Researcher: The target is a YqcC-like domain-containing protein from Vibrio. Its site combines helices with proline-rich loops, and the binder is an antibody Fv, numbered sequentially along each chain.

Target: MNTVQISTHIENLKRALQQQALWESTPPSSQALSSDQPFAYDTLEPHQWLQWVFIVRIEALILAGQPLPTGFELSPYFEEVWKDDESKAKVLAAVSAIDKAFSSC

Starting design: VH: QVQLQQSGPRLVRPSQTLSLTCAISGDSVSSSLLRWSWIRQSPSRGLEWLGRTYYKSSWQNDYAVSVKSRITVNPDTSRNQFTLQLNSVTPEDTALYYCARSETGNLFPLLQYWGQGTLVTVSS VL: QSALTQPASVSGSPGQSITISCTGTSSDVEGYDYVSWYQQHPDKAPKVLLYDNSERASGVSSRFSGSKSGNTASLTISGLQAEDQADYHCSSLDSNGYFVFGGGTKLTVL

This is the structural model for those sequences.
């Protein structure tokens, strides 16, 4: 897996979240972040999971020089929860690109 | 609350087909967020992942190389369940069989929910 | 080549710490980068203890910890208790993204 390529996709996702007014300055509570549900759908909004769980985790692995995860897939969830929502189109495109990049590894 | 309930015969004769069913409550078998696996356990081989079914644009199957020629895992959306079929069984297929669920959103996938287990004996 | 190798058995006394190892082959190291651990009591299905090498599943005691160095993952149980007597399985993904398991370790608490 090419870490430089993945870092680029992560930066694109961050930019998409910012451009669509979905980037937050205050983290969710530690209890909300500790959900055992898929995508923390019971405690987090979809964009919060991307910012505070996914991006945080991937960037930490990259910084530590640790292997990146495989076997996950983002698009099924985000396409469903944001279907018919054009205000999420840039984030959805970034999510799709991430799925493709991780699946080629 | 997610529960996986197994059913199927416990005794199968050699050369026949082993068939088991896993009924799902609290989830949909057709959810694109979820993947549905069969695992077996025997003293000689321990836990052995056999295969899975899941929906991604269409129904997908992945099978372990050791059983790929004999295994079929199918969803049944009308009954919200999935099945295992293992053809041409021998006594080496005697094992405790489990169904299990994993998620597409886990960055490090887990078999998080398991059925209760079904001991299947293959003997004449 | 064995996929994941665990000792067949380990024993300890109450209050001690024990460690169970899980080793992949060197040719498959990239396929075994992240290890999960399952606890299985007699007549029960396996239950997730740890994932991502060291993360505890919800409700799992801090007495359970995990690490990985090179090809070898380790599960450590500190303050050993009678109820820890069980089988322990490591698991990972192979290069195809399919689940693989170690042979299992029987822990006896003496």
């Amino acid at each position: 897996m090419n870490t430089v390529q993945i870092s680029t996709h992560i930066e694109n996702l961050k930019r998409a979240l910012q451009q669509q007014a979905l980037w937050e300055s205050t983290p969710p509570s530690s209890q909300a972040l500790s959900s055992d549900q898929p995508f923390a759908y019971d405690t987090l909004e979809p964009h919060q999971w991307l910012q505070w769980v996914f991006i945080v985790r991937i960037e930490a692995l990259i910084l530590a020089g640790q292997p990146l995860p495989t076997g996950f897939e983002l698009s099924p969830y985000f396409e469903e929860v944001w279907k018919d929502d054009e205000s999420k189109a840039k984030v959805l495109a970034a999510v799709s690109a991430i799925d493709k990049a991780f699946s080629s590894c | 609350q997610v529960q996986l309930q197994q059913s199927g015969p416990r005794l199968v004769r050699p050369s026949q087909t082993l068939s088991l069913t896993c009924a799902i409550s609290g989830d949909s078998v057709s959810s694109s967020l979820l993947r549905w696996s069969w695992i077996r356990q025997s003293p000689s081989r321990g836990l052995e992942w056999l295969g899975r079914t899941y929906y991604k644009s269409s129904w997908q199957n992945d099978y372990a190389v050791s059983v790929k020629s004999r295994i079929t895992v199918n969803p049944d959306t009308s009954r919200n369940q999935f099945t295992l079929q293992l053809n041409s069984v021998t006594p080496e297929d005697t094992a405790l069989y489990y169904c299990a669920r994993s998620e597409t959103g886990n960055l490090f996938p887990l078999l998080q929910y398991w059925g209760q287990g079904t001991l299947v004996t293959v003997s004449s | 080549q064995s996929a994941l190798t665990q000792p067949a058995s380990v024993s300890g006394s109450p209050g001690q710490s024990i460690t169970i190892s899980c080793t992949g082959t060197s040719s498959d190291v990239e396929g075994y980068d992240y290890v999960s651990w399952y606890q299985q009591h007699p007549d029960k299905a396996p239950k997730v203890l740890l994932y991502d090498n060291s993360e505890r599943a919800s409700g799992v005691s801090s007495r359970f910890s995990g690490s990985k160095s090179g090809n070898t993952a380790s599960l450590t149980i500190s303050g050993l208790q009678a109820e820890d007597q069980a089988d322990y399985h490591c698991s990972s993904l192979d290069s195809n993204g399919y689940f693989v398991f170690g042979g299992g370790t029987k822990l006896t608490v003496l």

Modeller: Every structure and binding effect discussed here is computed rather than measured. Antibody residues are marked heavy or light, and each candidate is compared with the reference, the best design so far.

Researcher: Heavy Lys56 forms a salt bridge with target Glu73, and light Tyr34 lies against target Pro67, hydrogen-bonding to its backbone. Does heavy K56N + light Y34R weaken binding?

Modeller: Yes, it is predicted to. No reliable bound arrangement emerges, so losing those interactions is only a possible explanation.

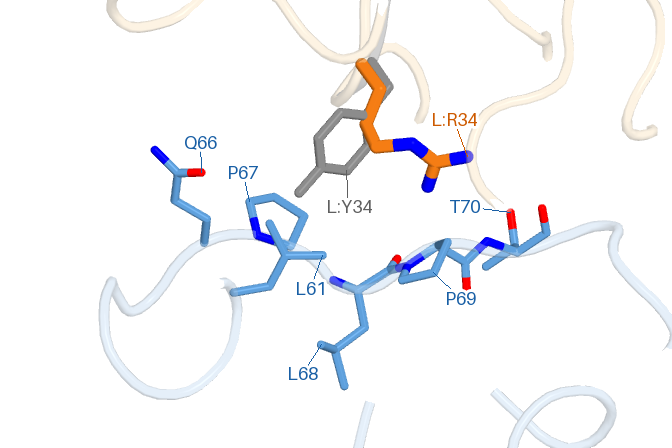
Light Y34R near target Pro67 and Pro69, with the old side chain gray, the new one orange and target residues blue. These views use one predicted model apiece and draw its polar contacts as dashes; the text counts only contacts that most of the models share.

Researcher: Heavy Ser32 touches target Pro76, and heavy Leu33 touches target Tyr77. What is the net effect of heavy S32K + L33I?

Modeller: A large predicted gain, making this the reference. Heavy Lys32 forms a salt bridge with target Glu80, while heavy Ile33 reaches target Pro38, Phe39, Pro76 and Tyr77. Charge pairing and broader hydrophobic contact may both contribute.

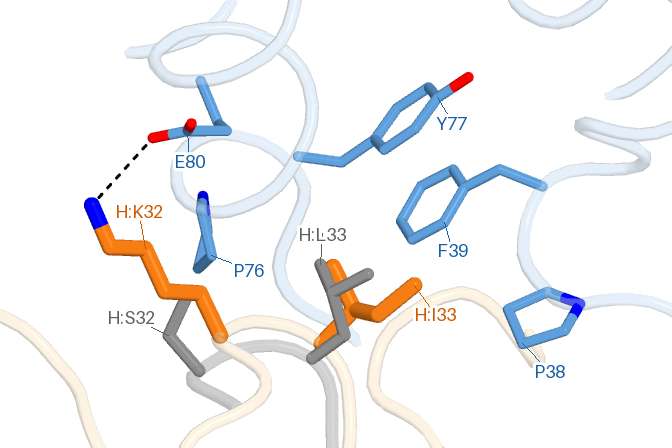
Heavy S32K + L33I with target Pro38, Phe39, Pro76, Tyr77 and Glu80.

Researcher: Heavy Thr104 rests against target Glu73 and hydrogen-bonds to its backbone. How does heavy T104S alter the interaction?

Modeller: The modelled interaction is diminished. Serine keeps those contacts, but heavy Pro109 loses touch with target Gly71. Threonine's methyl group may help shape the loop.

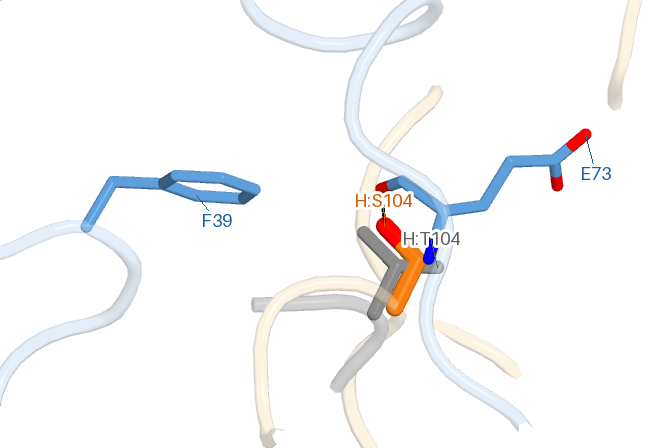
Heavy T104S beside target Phe39 and Glu73.

Researcher: Is heavy T104I, replacing that same threonine against target Glu73, likely to be harmful?

Modeller: No, it is predicted to help and becomes the reference. Isoleucine keeps the backbone-to-backbone hydrogen bond and adds target Phe39 and Pro76, although heavy Ile33 gives up that proline. A larger branched hydrocarbon probably suits these nonpolar rings.

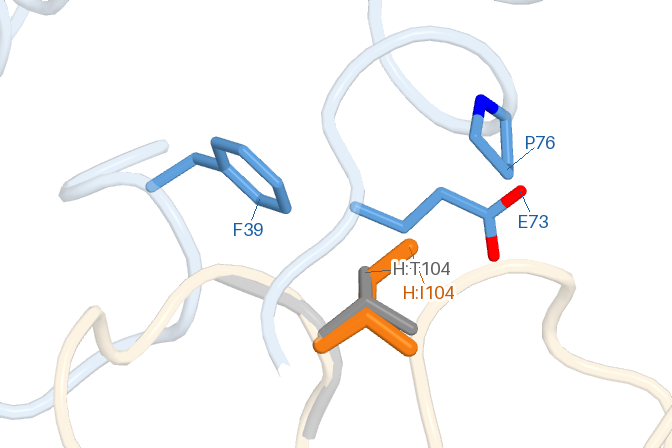
Heavy T104I with target Phe39, Glu73 and Pro76.

Researcher: Heavy Ile33 now contacts target Pro38, Phe39 and Tyr77, and heavy Leu107 nestles among target Phe54, Arg57, Pro69 and Phe72. Will the target be bound less tightly after heavy I33Y + L107E?

Modeller: Yes, far less tightly in the prediction, with no dependable structure. Burying a carboxylate is probably costly, and the tyrosine may also crowd its neighbours.

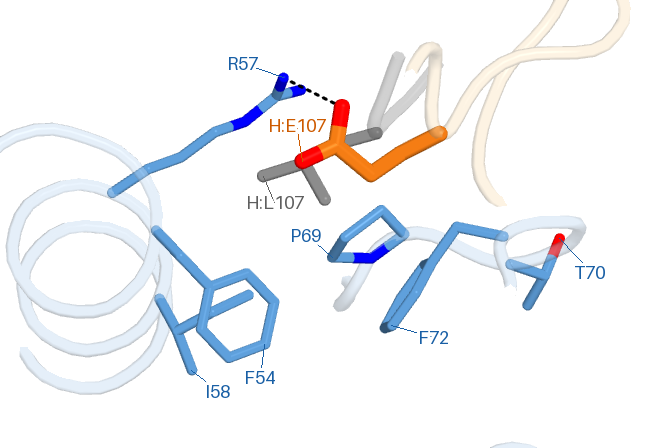
Heavy L107E among target Phe54, Arg57, Pro69 and Phe72.

Researcher: Heavy I33F + K56R replaces that isoleucine and the lysine paired with target Glu73. Does it weaken binding?

Modeller: Yes, predicted binding falls sharply. Heavy Arg56 keeps the salt bridge and reaches target Pro76, and heavy Arg35 gains a hydrogen bond to target Gly71. Heavy Phe33 touches target Pro76 and Tyr77 but not Pro38 or Phe39. That loss may outweigh the additions, though neither mutation is isolated.

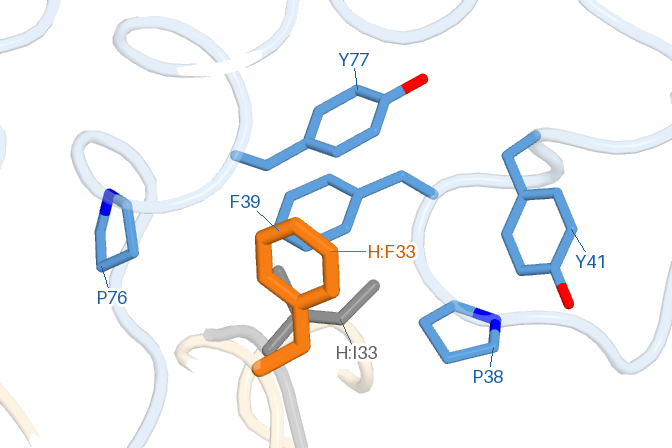
Heavy I33F with target Pro38, Phe39, Pro76 and Tyr77.

Researcher: Heavy Leu34 grazes target Pro38, and heavy Phe108 rests on target Pro69. What is the net effect of heavy L34D + F108V?

Modeller: A computed loss. Heavy Asp34 makes no consistent contact, and heavy Val108 only brushes target Pro69 and Thr70, although light Tyr34 picks up that proline. Valine may be too small to replace the ring, but the added charge could also matter.

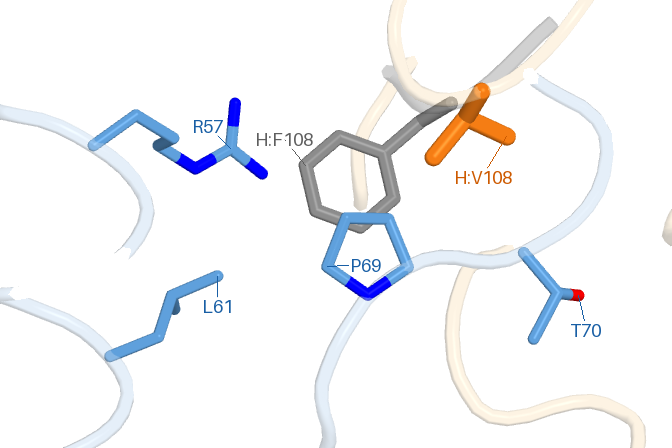
Heavy F108V near target Pro69 and Thr70.

Researcher: How does heavy L107I, in the pocket of target Phe54, Arg57, Pro69 and Phe72, alter the interaction?

Modeller: It is predicted to diminish it. Isoleucine touches the same residues, and light Tyr34 adds target Leu61, so the contacts do not explain the result. Branching nearer the backbone may fit less comfortably.

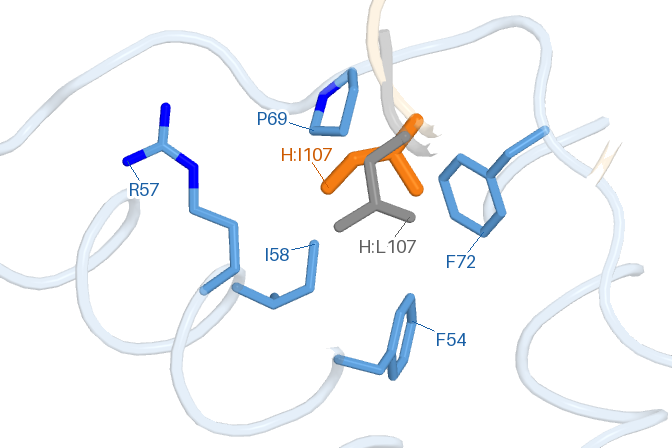
Heavy L107I among target Phe54, Arg57, Pro69 and Phe72.

Researcher: Heavy Pro109 lies against target Gly71. Is heavy P109T likely to be harmful?

Modeller: Yes, the prediction is much worse, and the antibody's placement becomes uncertain. Proline's rigid ring may hold the CDR-H3 loop in its binding shape.

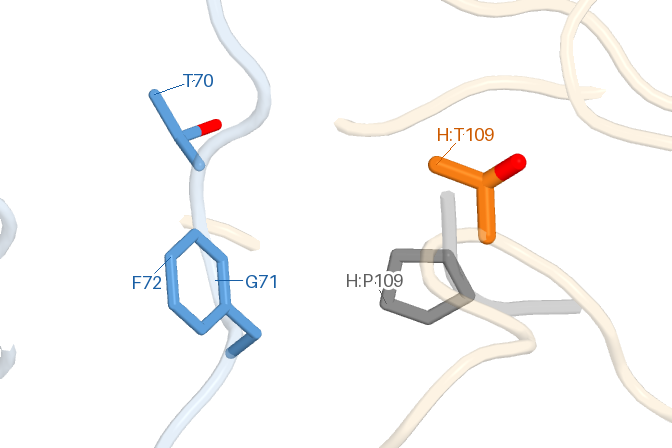
Heavy P109T beside target Thr70, Gly71 and Phe72.

Researcher: Will the target be bound less tightly after heavy K56Y, at the lysine paired with target Glu73?

Modeller: Yes, looser binding is expected. Tyrosine contacts target Pro76 and hydrogen-bonds to target Glu79, which apparently does not make up for the lost salt bridge.

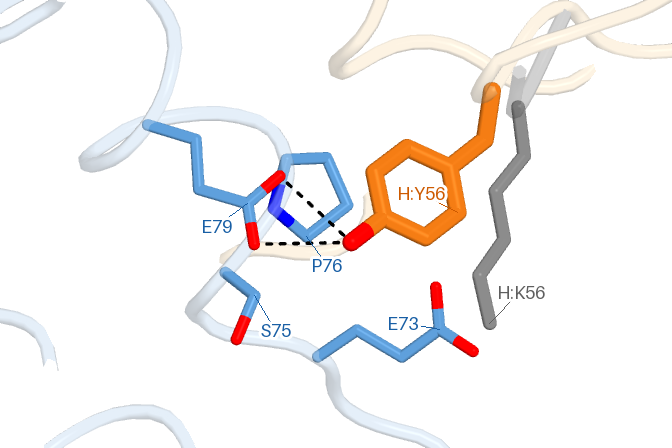
Heavy K56Y with target Glu73, Pro76 and Glu79.

Researcher: Heavy K56Y + light D33P changes that lysine and an aspartate touching target Pro67. Does it weaken binding?

Modeller: Yes, according to the prediction. Light Pro33 retains target Pro67, while heavy Tyr56 again trades target Glu73 for Pro76 and Glu79. The missing charge pair remains a plausible cause.

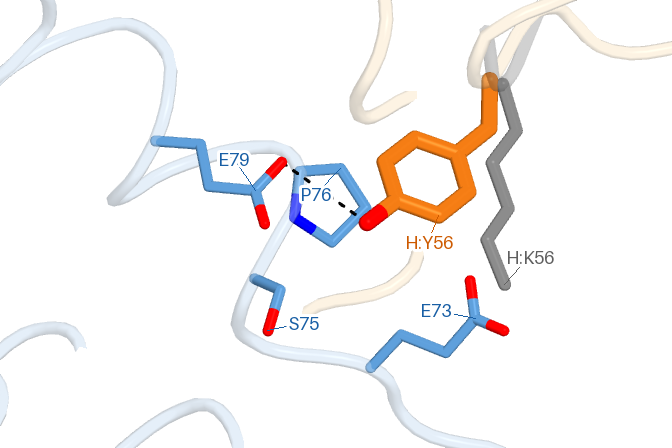
Heavy K56Y near target Glu73, Ser75, Pro76 and Glu79.

Researcher: Heavy Leu107 occupies the pocket by target Phe54, and light Tyr34 hydrogen-bonds to target Pro67. What is the net effect of heavy L107W + light Y34I?

Modeller: A large predicted loss, without a trustworthy complex to inspect. Tryptophan may overfill the pocket, and isoleucine lacks tyrosine's hydrogen-bonding hydroxyl.

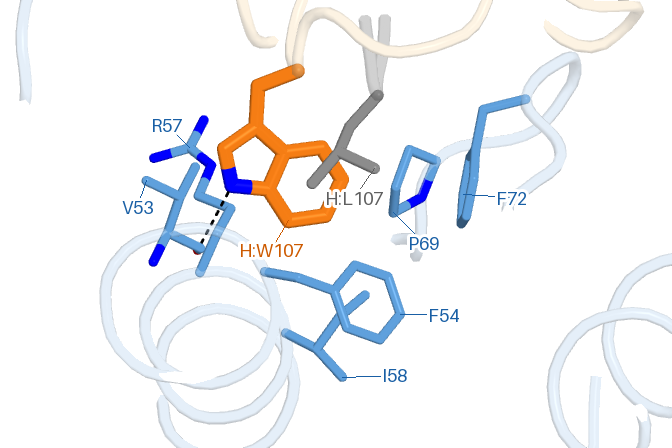
Heavy L107W among target Phe54, Arg57, Pro69 and Phe72.

Researcher: How does heavy K56Y + F108D, replacing the partners of target Glu73 and Pro69, alter the interaction?

Modeller: The modelled interaction is greatly diminished. Heavy Tyr56 again lacks the salt bridge, while heavy Asp108 touches target Pro69 and hydrogen-bonds to the backbone of target Thr70 and Gly71. Heavy K56Y alone costs less, suggesting these bonds cannot repay swapping an aromatic ring for a charge.

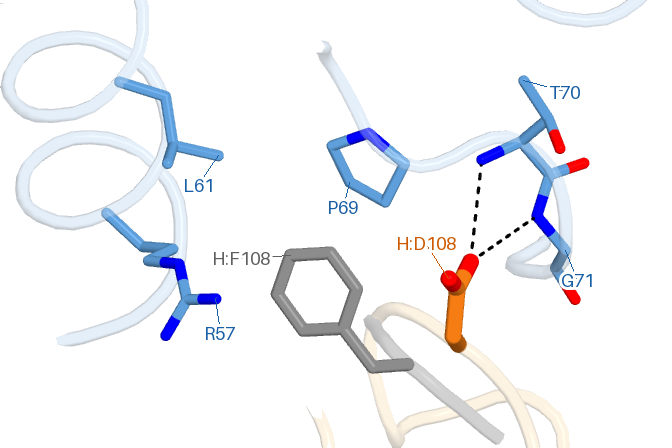
Heavy F108D beside target Pro69, Thr70 and Gly71.

Researcher: Heavy Leu34 and Asn106 only skim target Pro38 and Phe72, respectively. Is heavy L34I + N106I likely to be harmful?

Modeller: Yes, it is predicted to be very harmful. Heavy Ile34 still grazes target Pro38, heavy Ile106 has no stable contact, and heavy Ile104 loses its backbone hydrogen bond with target Glu73. The asparagine may support the loop's shape, though either mutation could be responsible.

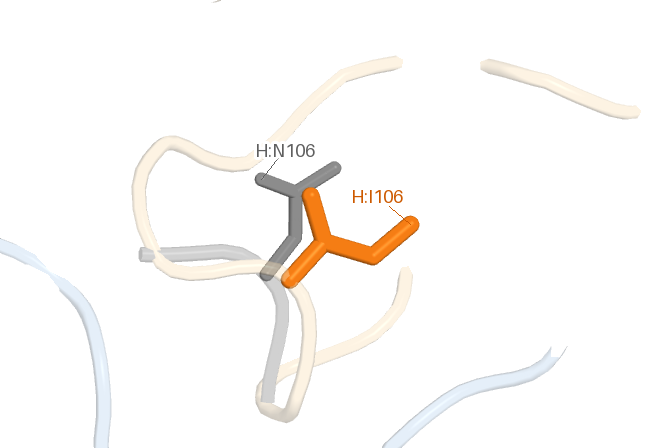
Heavy N106I, with no target residue close enough to be drawn.

Researcher: Heavy Glu103 contacts target Pro38, and heavy Gly105 lightly touches target Phe39 and Trp49. Will the target be bound less tightly after heavy E103D + G105S?

Modeller: No, more tightly in the prediction, so this candidate becomes the reference. Heavy Asp103 keeps target Pro38, while heavy Ser105 meets target Pro38 and Phe39, hydrogen-bonding to the latter's backbone. Heavy Ile33 also regains target Pro76. The new bond plausibly helps, but the shorter acid may contribute too.

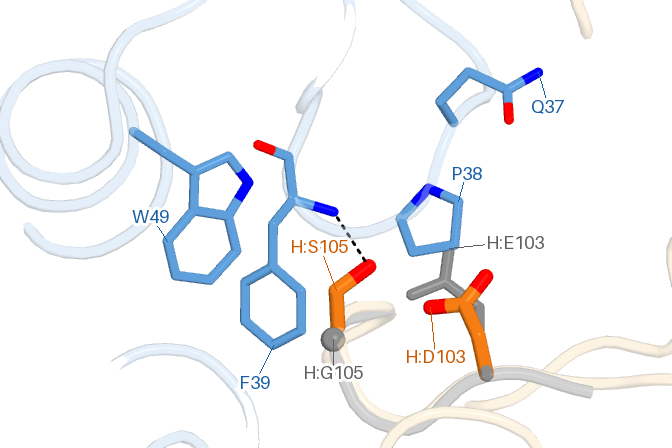
Heavy E103D + G105S with target Gln37, Pro38, Phe39 and Trp49.

Researcher: Which candidate is best overall?

Modeller: The one carrying heavy S32K + L33I + E103D + T104I + G105S. Its predicted binding is far better than the start's, and its interface is confidently modelled.

Final design: VH: QVQLQQSGPRLVRPSQTLSLTCAISGDSVSSKILRWSWIRQSPSRGLEWLGRTYYKSSWQNDYAVSVKSRITVNPDTSRNQFTLQLNSVTPEDTALYYCARSDISNLFPLLQYWGQGTLVTVSS VL: QSALTQPASVSGSPGQSITISCTGTSSDVEGYDYVSWYQQHPDKAPKVLLYDNSERASGVSSRFSGSKSGNTASLTISGLQAEDQADYHCSSLDSNGYFVFGGGTKLTVL

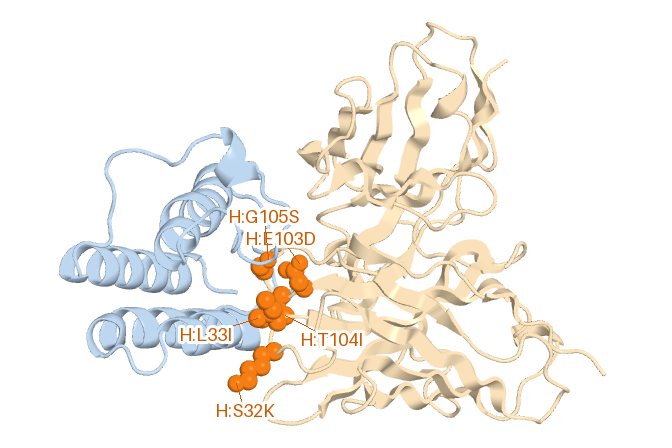
The whole final complex, with the target pale blue, the binder pale orange and side chains that differ from the start as orange spheres.

Researcher: What does this target want from a binder?

Modeller: The predictions favor closely fitted hydrophobic side chains: isoleucines at heavy 33 and 104 against target Phe39 and Pro76, leucine at heavy 107 in the pocket by target Phe54 and Phe72, and phenylalanine at heavy 108 on target Pro69.

Around these, they favor a positive charge at heavy 56 facing target Glu73, and hydrogen bonds to the target's backbone from heavy Ile104, heavy Ser105 and light Tyr34. Heavy Arg35 and light Asp52 pair with target Glu73 and Arg57, respectively, but are never varied. The heavy Lys32 salt bridge is not among the final contacts, so its value is uncertain.

The predictions argue against replacing heavy Pro109, reshaping heavy Leu107 or shrinking heavy 104 to serine. Less certainly, since the evidence comes from paired mutations, they disfavor aromatics at heavy 33, acids at heavy 107 or 108, and replacing heavy Asn106 or light Tyr34.